The target was a bacterial DUF6429 domain-containing protein.

Target sequence: MEERLTYDKDKLDEVCLALLYLTAFGEKHPWSPEMSYRAWKAFDHGVLDRLYEKGYIADSKNKAKSVLFMEGGFEKARELFEKYFSAEGEE

Starting minibinder sequence: QKILKELLEFRKELQEAWEEYKKERKAERDDDDDEDDEDEIEDAFFEQNMSALREALASILASIFSSGNGGEAATLAAAALALIRRAARQ

The two are predicted to dock like this:
């Protein structure tokens, strides 16, 4: 059960942030720069804590089922989503 | 392309489900609304849908892992899937 693949932890954090984009929701205003976004806490707190320390999301150590994106965090999540997933279907 | 399309459809379906959930809760309130309840509405939505969301996300990540043939993307997808499964246990 503890079998783990070797991986770059910073890239894992980026992928997890990209996946938070998938569960992100906010006001009913698509692509507004003034929108406030939250995402479902899909992952273990370890990676969420690192994303908090990097300034992408607010503190996730609470009882809420979602976490708030910090300024620029949602846009970074979208950017990383496109980086990691938009090219995978080509080859 | 195929993987990206599946991820975007997942996101679209989640957004639609969230909007329908809010509409149903708003219709129940019918009178003066109480905007202070939004955090509770979000929590209830995710609590109600948690298993389905986790399963859908896990299915997509497993597909990425299978198609990656042990490359970096596949390794990262497998690691992310493990974090989702760990969160589901506690």
């Amino acid at each position: 059960m503890e079998e783990r693949l070797t991986y770059d932890k910073d890239k894992l954090d980026e992928v997890c942030l990209a996946l938070l984009y998938l569960t992100a929701f906010g006001e009913k205003h698509p692509w507004s720069p003034e929108m406030s976004y939250r995402a479902w806490k899909a992952f273990d707190h370890g990676v969420l804590d690192r994303l908090y320390e990097k300034g992408y999301i607010a503190d996730s150590k609470n009882k809420a089922k979602s976490v708030l994106f910090m300024e620029g965090g949602f846009e970074k999540a979208r950017e990383l989503f496109e980086k990691y997933f938009s090219a995978e279907g080509e080859e | 392309q195929k993987i990206l399309k599946e991820l975007l459809e997942f996101r679209k379906e989640l957004q639609e489900a969230w909007e329908e959930y809010k509409k149903e809760r708003k219709a129940e309130r019918d009178d003066d609304d109480d905007e202070d309840d939004e955090d509770e509405i979000e929590d209830a939505f995710f609590e109600q849908n948690m298993s389905a969301l986790r399963e859908a996300l896990a299915s997509i990540l497993a597909s990425i892992f299978s198609s990656g043939n042990g490359g970096e993307a596949a390794t990262l997808a497998a690691a992310a899937l493990a974090l989702i499964r760990r969160a589901a246990r506690q």

All structures here were modeled, and every effect on binding is a prediction rather than a measurement.

## Design 1: M50W

M50, in the binder's second helix, lay against target K65. Following M50W, the binder was predicted to bind as strongly as before. The tryptophan reached target W40 and K41 as well as K65, but this wider coverage brought no evident benefit. The starting sequence remained the working design.

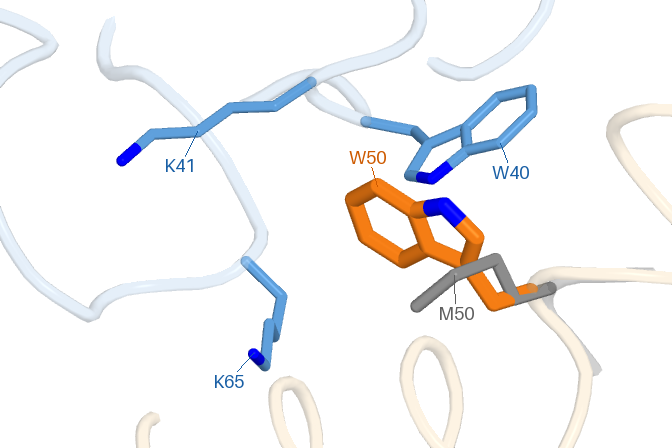
M50W beside target W40, K41 and K65, with the old side chain gray, the new one orange and target residues blue. Dashes in these pictures mark polar contacts in a single prediction; the text follows the consensus of the predictions, so the two can differ.

## Design 2: E19K and R89L

Neither E19 in helix 1 nor R89 in helix 3 had a stable contact with the target. Mutating them to lysine and leucine was expected to leave affinity intact. The replacements also stayed out of the interface, which probably explained the tolerance to altered charge. Neither was kept.

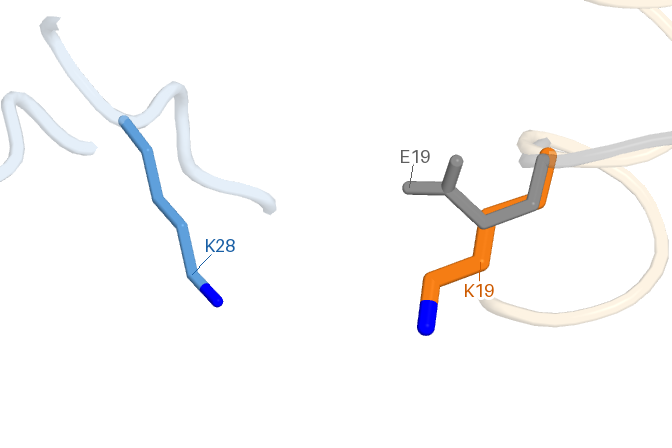
E19K with target K28.

## Design 3: L53I and A87I

L53 in helix 2 rested on target W40, and A87 in helix 3 on target F43. In the model, L53I with A87I seemed to leave affinity lower. I53 lost W40 and only grazed target T23. I87 touched target F43 and D44, but binder L83 lost its contact with F43 and its backbone hydrogen bond to D44. Isoleucine branches close to the backbone and may have fitted poorly at either site. Both mutations were discarded.

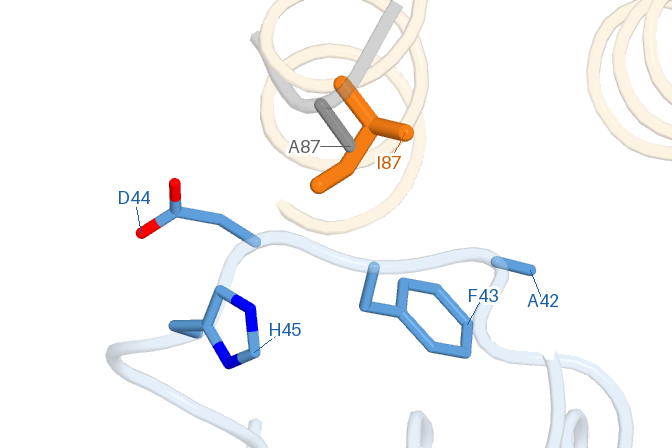
A87I with target A42, F43, D44 and H45.

## Design 4: I64T

I64, in helix 2, touched target F85. The predicted outcome of I64T was essentially no change in affinity. The smaller, more polar threonine no longer reached F85, suggesting that this hydrophobic contact contributed little. The mutation was not retained.

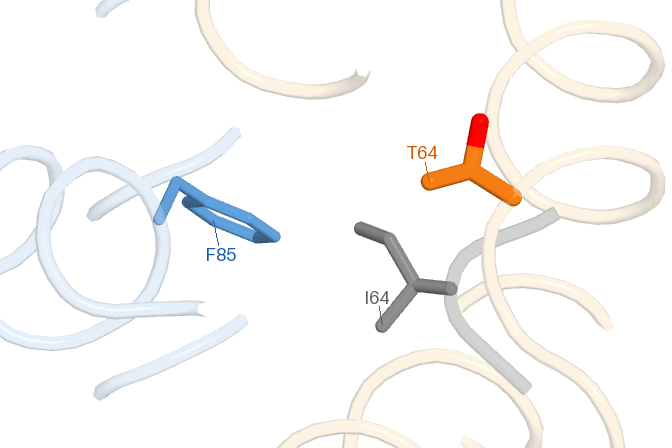
I64T with target F85.

## Design 5: K2R and A73L

K2 in helix 1 made no lasting target contact, while A73 in helix 3 just brushed target E88. Following K2R and A73L, the binder was predicted to bind more strongly. R2 remained out of contact, whereas L73 settled against target Y84 and F85. Covering these aromatic rings with a larger nonpolar side chain was the likelier cause, although the mutations were not tested separately. This became the working design.

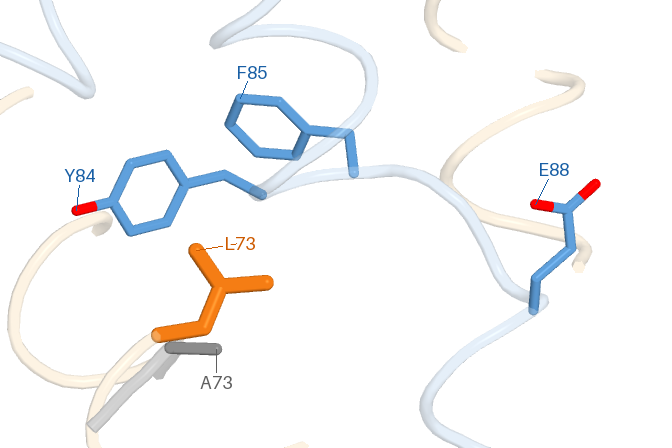
A73L with target Y84, F85 and E88.

## Design 6: E47D

E47, in helix 2, formed a salt bridge with target K65. E47D was expected to preserve affinity. Aspartate kept the bridge despite being one carbon shorter, presumably because the flexible lysine could still meet its charge. The working design retained glutamate.

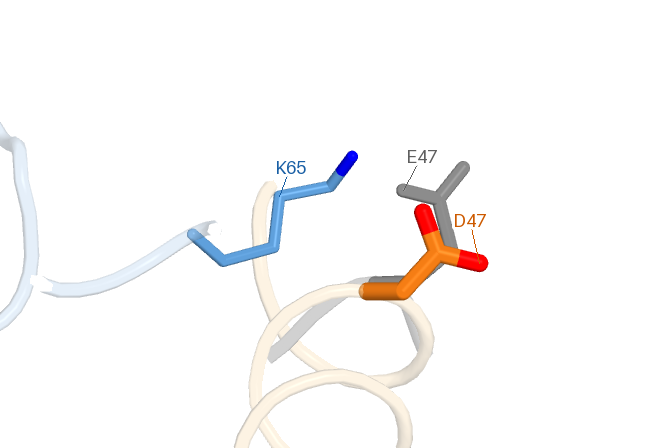
E47D with target K65.

## Design 7: R54Y and A87S

R54 in helix 2 lay on target W40, and A87 touched target F43. Together, R54Y and A87S appeared to lower the computed affinity. Y54 contacted target A42 instead of W40, while S87 kept F43 and added a hydrogen bond to the backbone of target D44. Losing arginine's contact with the tryptophan ring may have outweighed that bond, but either mutation could have been responsible. The pair was dropped.

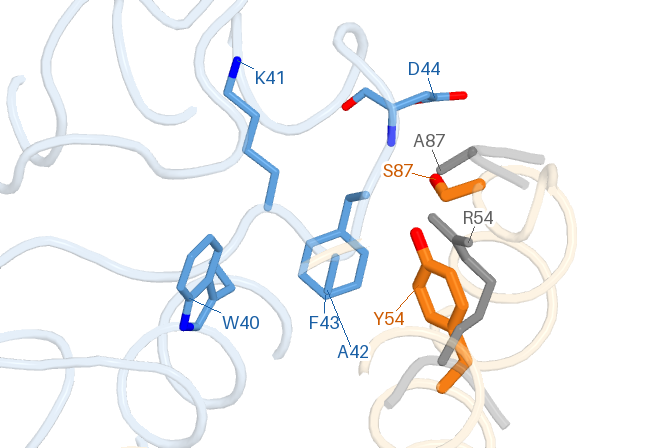
A87S and R54Y with target W40, K41, A42, F43 and D44.

## Design 8: L73M

L73 covered target Y84 and F85. For L73M, the prediction was about the same affinity. Methionine held both contacts and extended to target V15, suggesting that the site accepted sizable nonpolar side chains of different shapes. Leucine stayed in the working design.

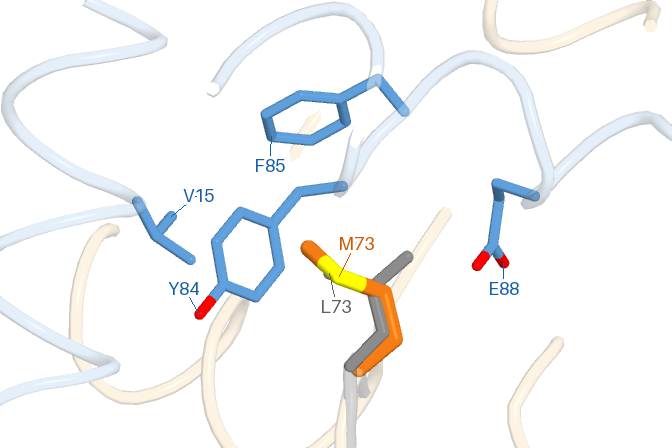
L73M with target V15, Y84, F85 and E88.

## Design 9: F65N and L76Q

F65 in helix 2 had no persistent target contact, while L76 in helix 3 nestled among target Y7, K11, L12 and V15. Following F65N and L76Q, modeled binding was weaker. N65 stayed out of contact. Q76 hydrogen-bonded to the backbone of target L12, but it lost Y7, as did binder T75 and A79. A polar amide probably suited this largely hydrophobic patch poorly, though removing F65 might also have disturbed the binder's fold. Neither mutation was adopted.

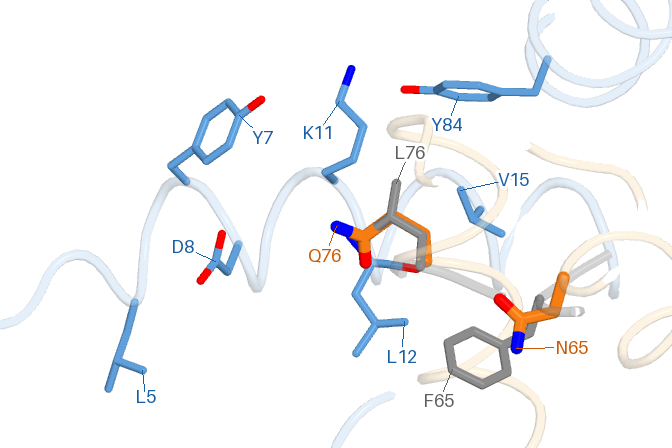
L76Q and F65N with target L5, Y7, D8, K11, L12, V15 and Y84.

## Design 10: L73G

In the working design, L73 still lay against target Y84 and F85. L73G was expected to lower affinity sharply. Glycine reached neither ring, and its flexibility may also have loosened helix 3. This single mutation supported the idea that nonpolar bulk at position 73 had driven the gain in design 5. It was rejected.

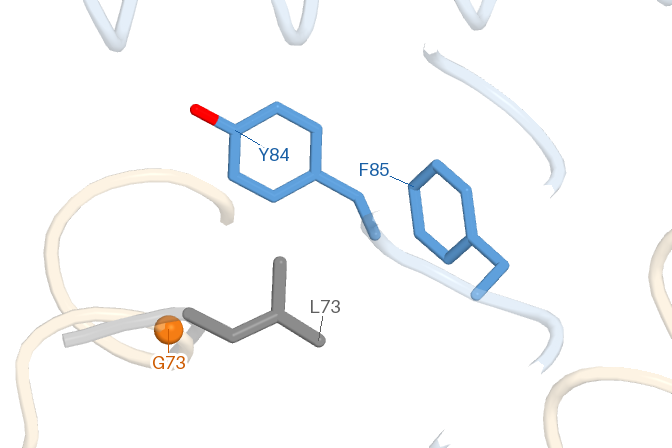
L73G with target Y84 and F85.

## Design 11: R54H

R54 rested on the ring of target W40. It seemed that R54H left predicted affinity where it was. Histidine maintained the W40 contact, unlike tyrosine in design 7, so touching this ring may have mattered more than having arginine itself. The working design was unchanged.

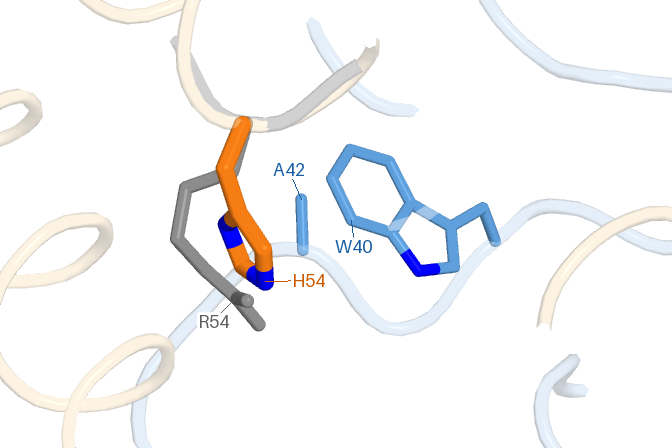
R54H with target W40 and A42.

## Design 12: R11K

Binder R11, in helix 1, lay along target Y21 and L22. The predicted outcome of R11K was a gain in affinity. Lysine kept the positive charge and the same partners. Elsewhere, binder L14 and F45 gained target F25, and binder R86 formed a salt bridge with target E2. However, the same F25 contacts had appeared in design 11 without benefit, so the contacts did not clearly explain the gain. R11K joined the working design.

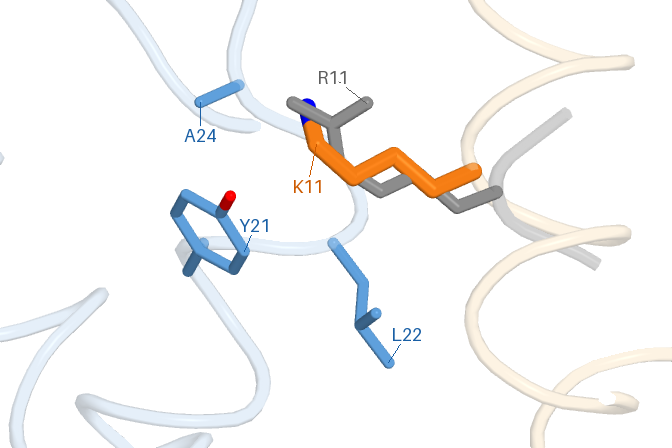
R11K with target Y21, L22 and A24.

## Design 13: F46V and E72S

F46 in helix 2 sat among target F25, W40, K65 and S66, and E72 in helix 3 formed a salt bridge with target K11. Following F46V and E72S, the binder was predicted to bind far more weakly. V46 lost S66, and S72 lost touch with the target altogether. Shrinking an aromatic side chain and removing a charge pair were both plausible causes. The pair was discarded.

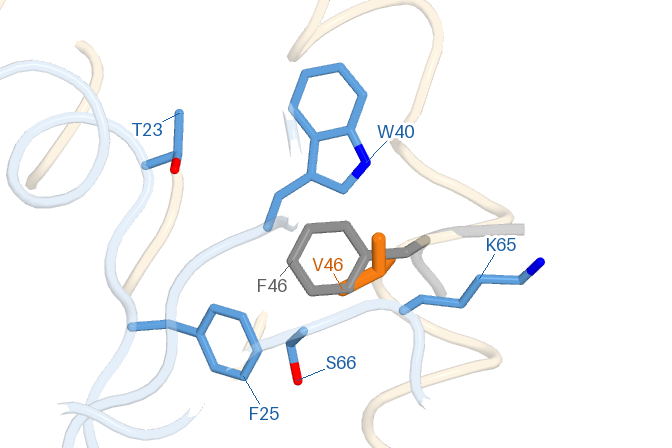
F46V with target T23, F25, W40, K65 and S66.

## Design 14: K22Y and F46E

K22 in helix 1 lay outside the interface, whereas F46 touched target F25, W40, K65 and S66. K22Y with F46E was expected to reduce affinity. Y22 found no partner, and E46 retained only K65. The likelier culprit was F46E, since a carboxylate is a poor substitute for a phenyl ring beside aromatic residues. Neither mutation was carried forward.

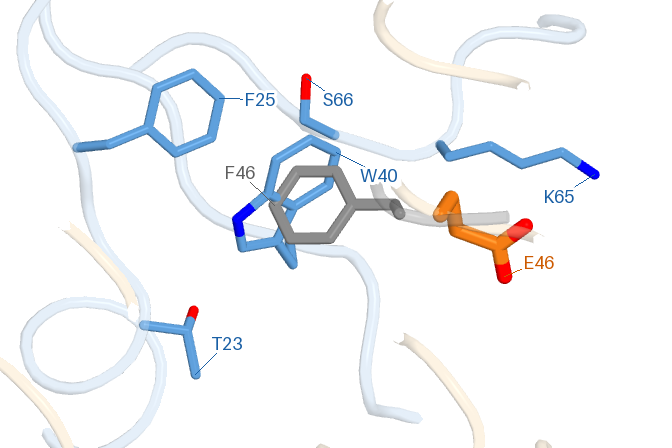
F46E with target T23, F25, W40, K65 and S66.

## Design 15: E47D and R54L

By this stage E47 only skimmed target K65, while R54 still lay on target W40. E47D with R54L seemed to leave modeled affinity lower. Neither replacement held a target contact, and binder D43 lost its hydrogen bond to the K65 backbone. Because E47D alone had been tolerated in an earlier working design, suspicion fell on R54L and the lost W40 contact. Both were set aside.

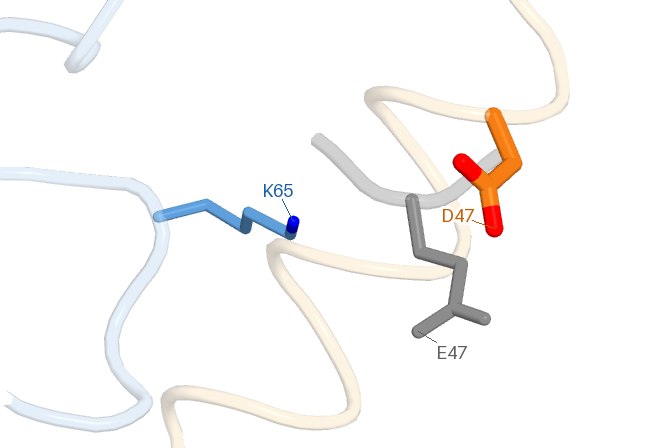
E47D with target K65.

## Design 16: S67Y

S67, in helix 2, did not engage the target. The prediction for S67Y was no appreciable change in affinity. Even the much larger tyrosine found no target partner, which probably accounted for the result. Serine was retained.

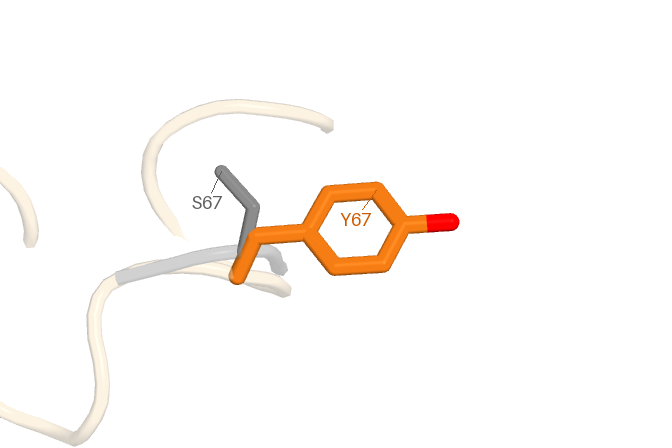
S67Y, with no target residue near enough to be drawn.

## Design 17: Q1S and E42R

Q1, at the binder's N-terminus, had no regular target contact. E42 in helix 2 touched target F25, hydrogen-bonded to target S66 and formed a salt bridge with target R38. Following Q1S and E42R, predicted binding was stronger. S1 only grazed target F85. R42 formed a salt bridge with target E27, although it also lay against the like-charged R38. Binder E38 and D39 sat near E27, so a positive charge may have relieved an acidic cluster, but the separate effects of the mutations were unknown. Both entered the working design.

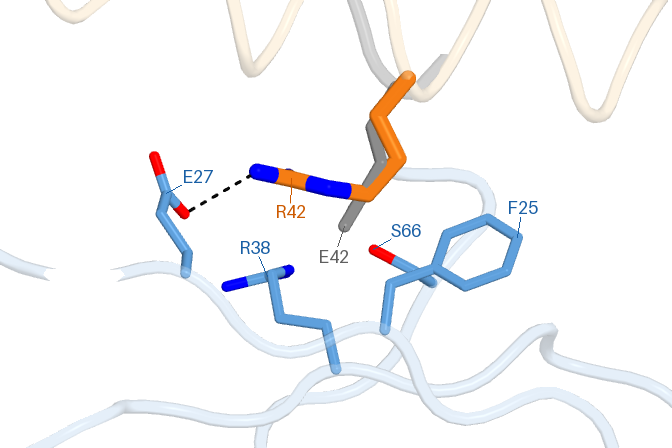
E42R with target F25, E27, R38 and S66.

## Design 18: F46L and L57P

F46 contacted target F25, W40, K65 and S66, while L57, also in helix 2, lightly touched target L19, L22 and A42. F46L with L57P was expected to lower affinity greatly. L46 lost W40, and P57 lay against L22. Proline lacks the backbone NH that a helix needs for hydrogen bonding and may have distorted helix 2, so the loss could not be assigned to F46L alone. The pair was rejected.

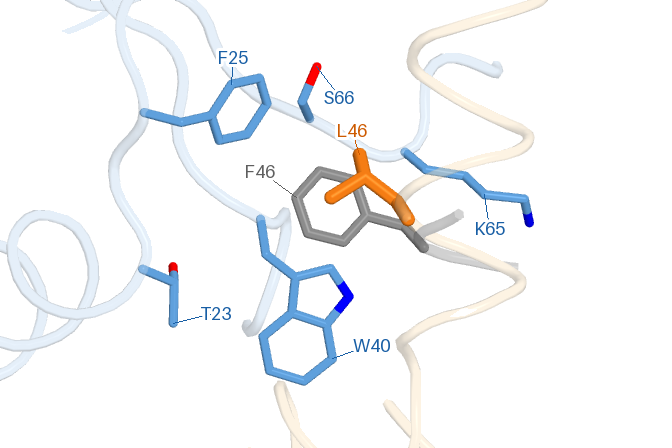
F46L with target T23, F25, W40, K65 and S66.

## Design 19: L4Y

L4, in helix 1, touched target F81, F85 and S86. L4Y appeared to leave computed affinity about where it was. Tyrosine kept those contacts and hydrogen-bonded to target E82. Meanwhile, binder K11 and Q15 lost hydrogen bonds to the backbone of target Y21 and A24, perhaps offsetting the addition. Leucine was kept.

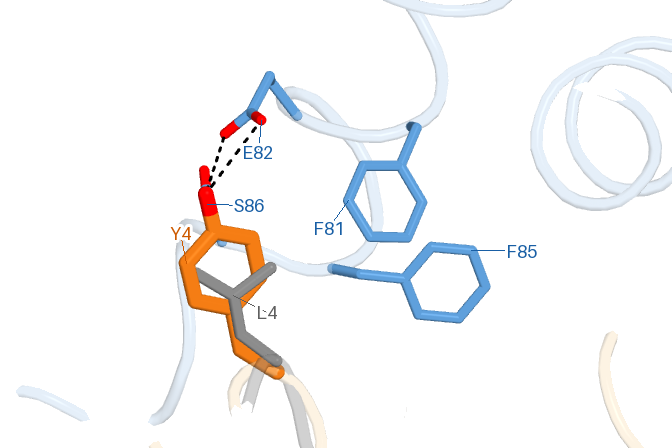
L4Y with target F81, E82, F85 and S86.

## The final design

Design 17 was the best overall, carrying Q1S, K2R, R11K, E42R and A73L. It was predicted to bind far more strongly than the starting binder, with a confidently modeled interface.

Final sequence: SRILKELLEFKKELQEAWEEYKKERKAERDDDDDEDDEDEIRDAFFEQNMSALREALASILASIFSSGNGGELATLAAAALALIRRAARQ

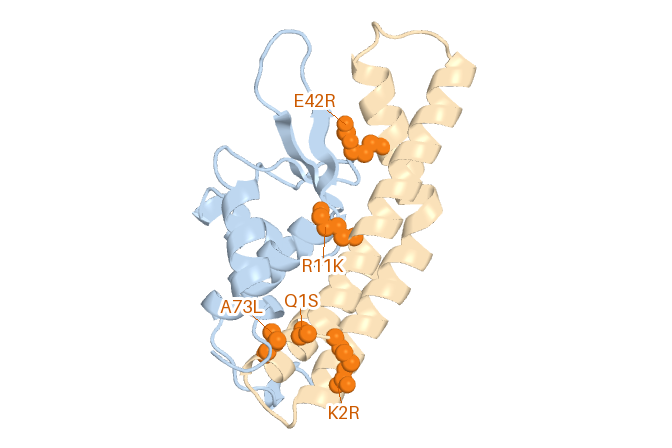
The final complex, with the target pale blue, the binder pale orange and side chains differing from the start shown as orange spheres.

## What the target wanted from a binder

The predictions favored nonpolar coverage of the target's aromatic and aliphatic patches. The clearest case was binder position 73, where leucine or methionine covered target Y84 and F85. Paired mutations also pointed, less directly, to leucine at 76 against target Y7, L12 and V15, phenylalanine at 46 against target F25 and W40, and leucine at 53 against W40. Position 54 fared best with arginine or histidine, which both reached W40, and position 87 with alanine beside target F43.

Among charged binder residues, the models favored lysine over arginine at 11. More tentatively, they favored arginine at 42 near target E27 and glutamate at 72 opposite target K11. Either acidic residue served at 47, facing target K65.

The predictions argued against glycine at 73 and, with the uncertainty of paired mutations, against polar replacements at 46 or 76, smaller side chains at 46, and proline within helix 2. Extra bulk at 4, 50 or 67 brought no predicted gain, and a new hydrogen bond did not by itself make a design better.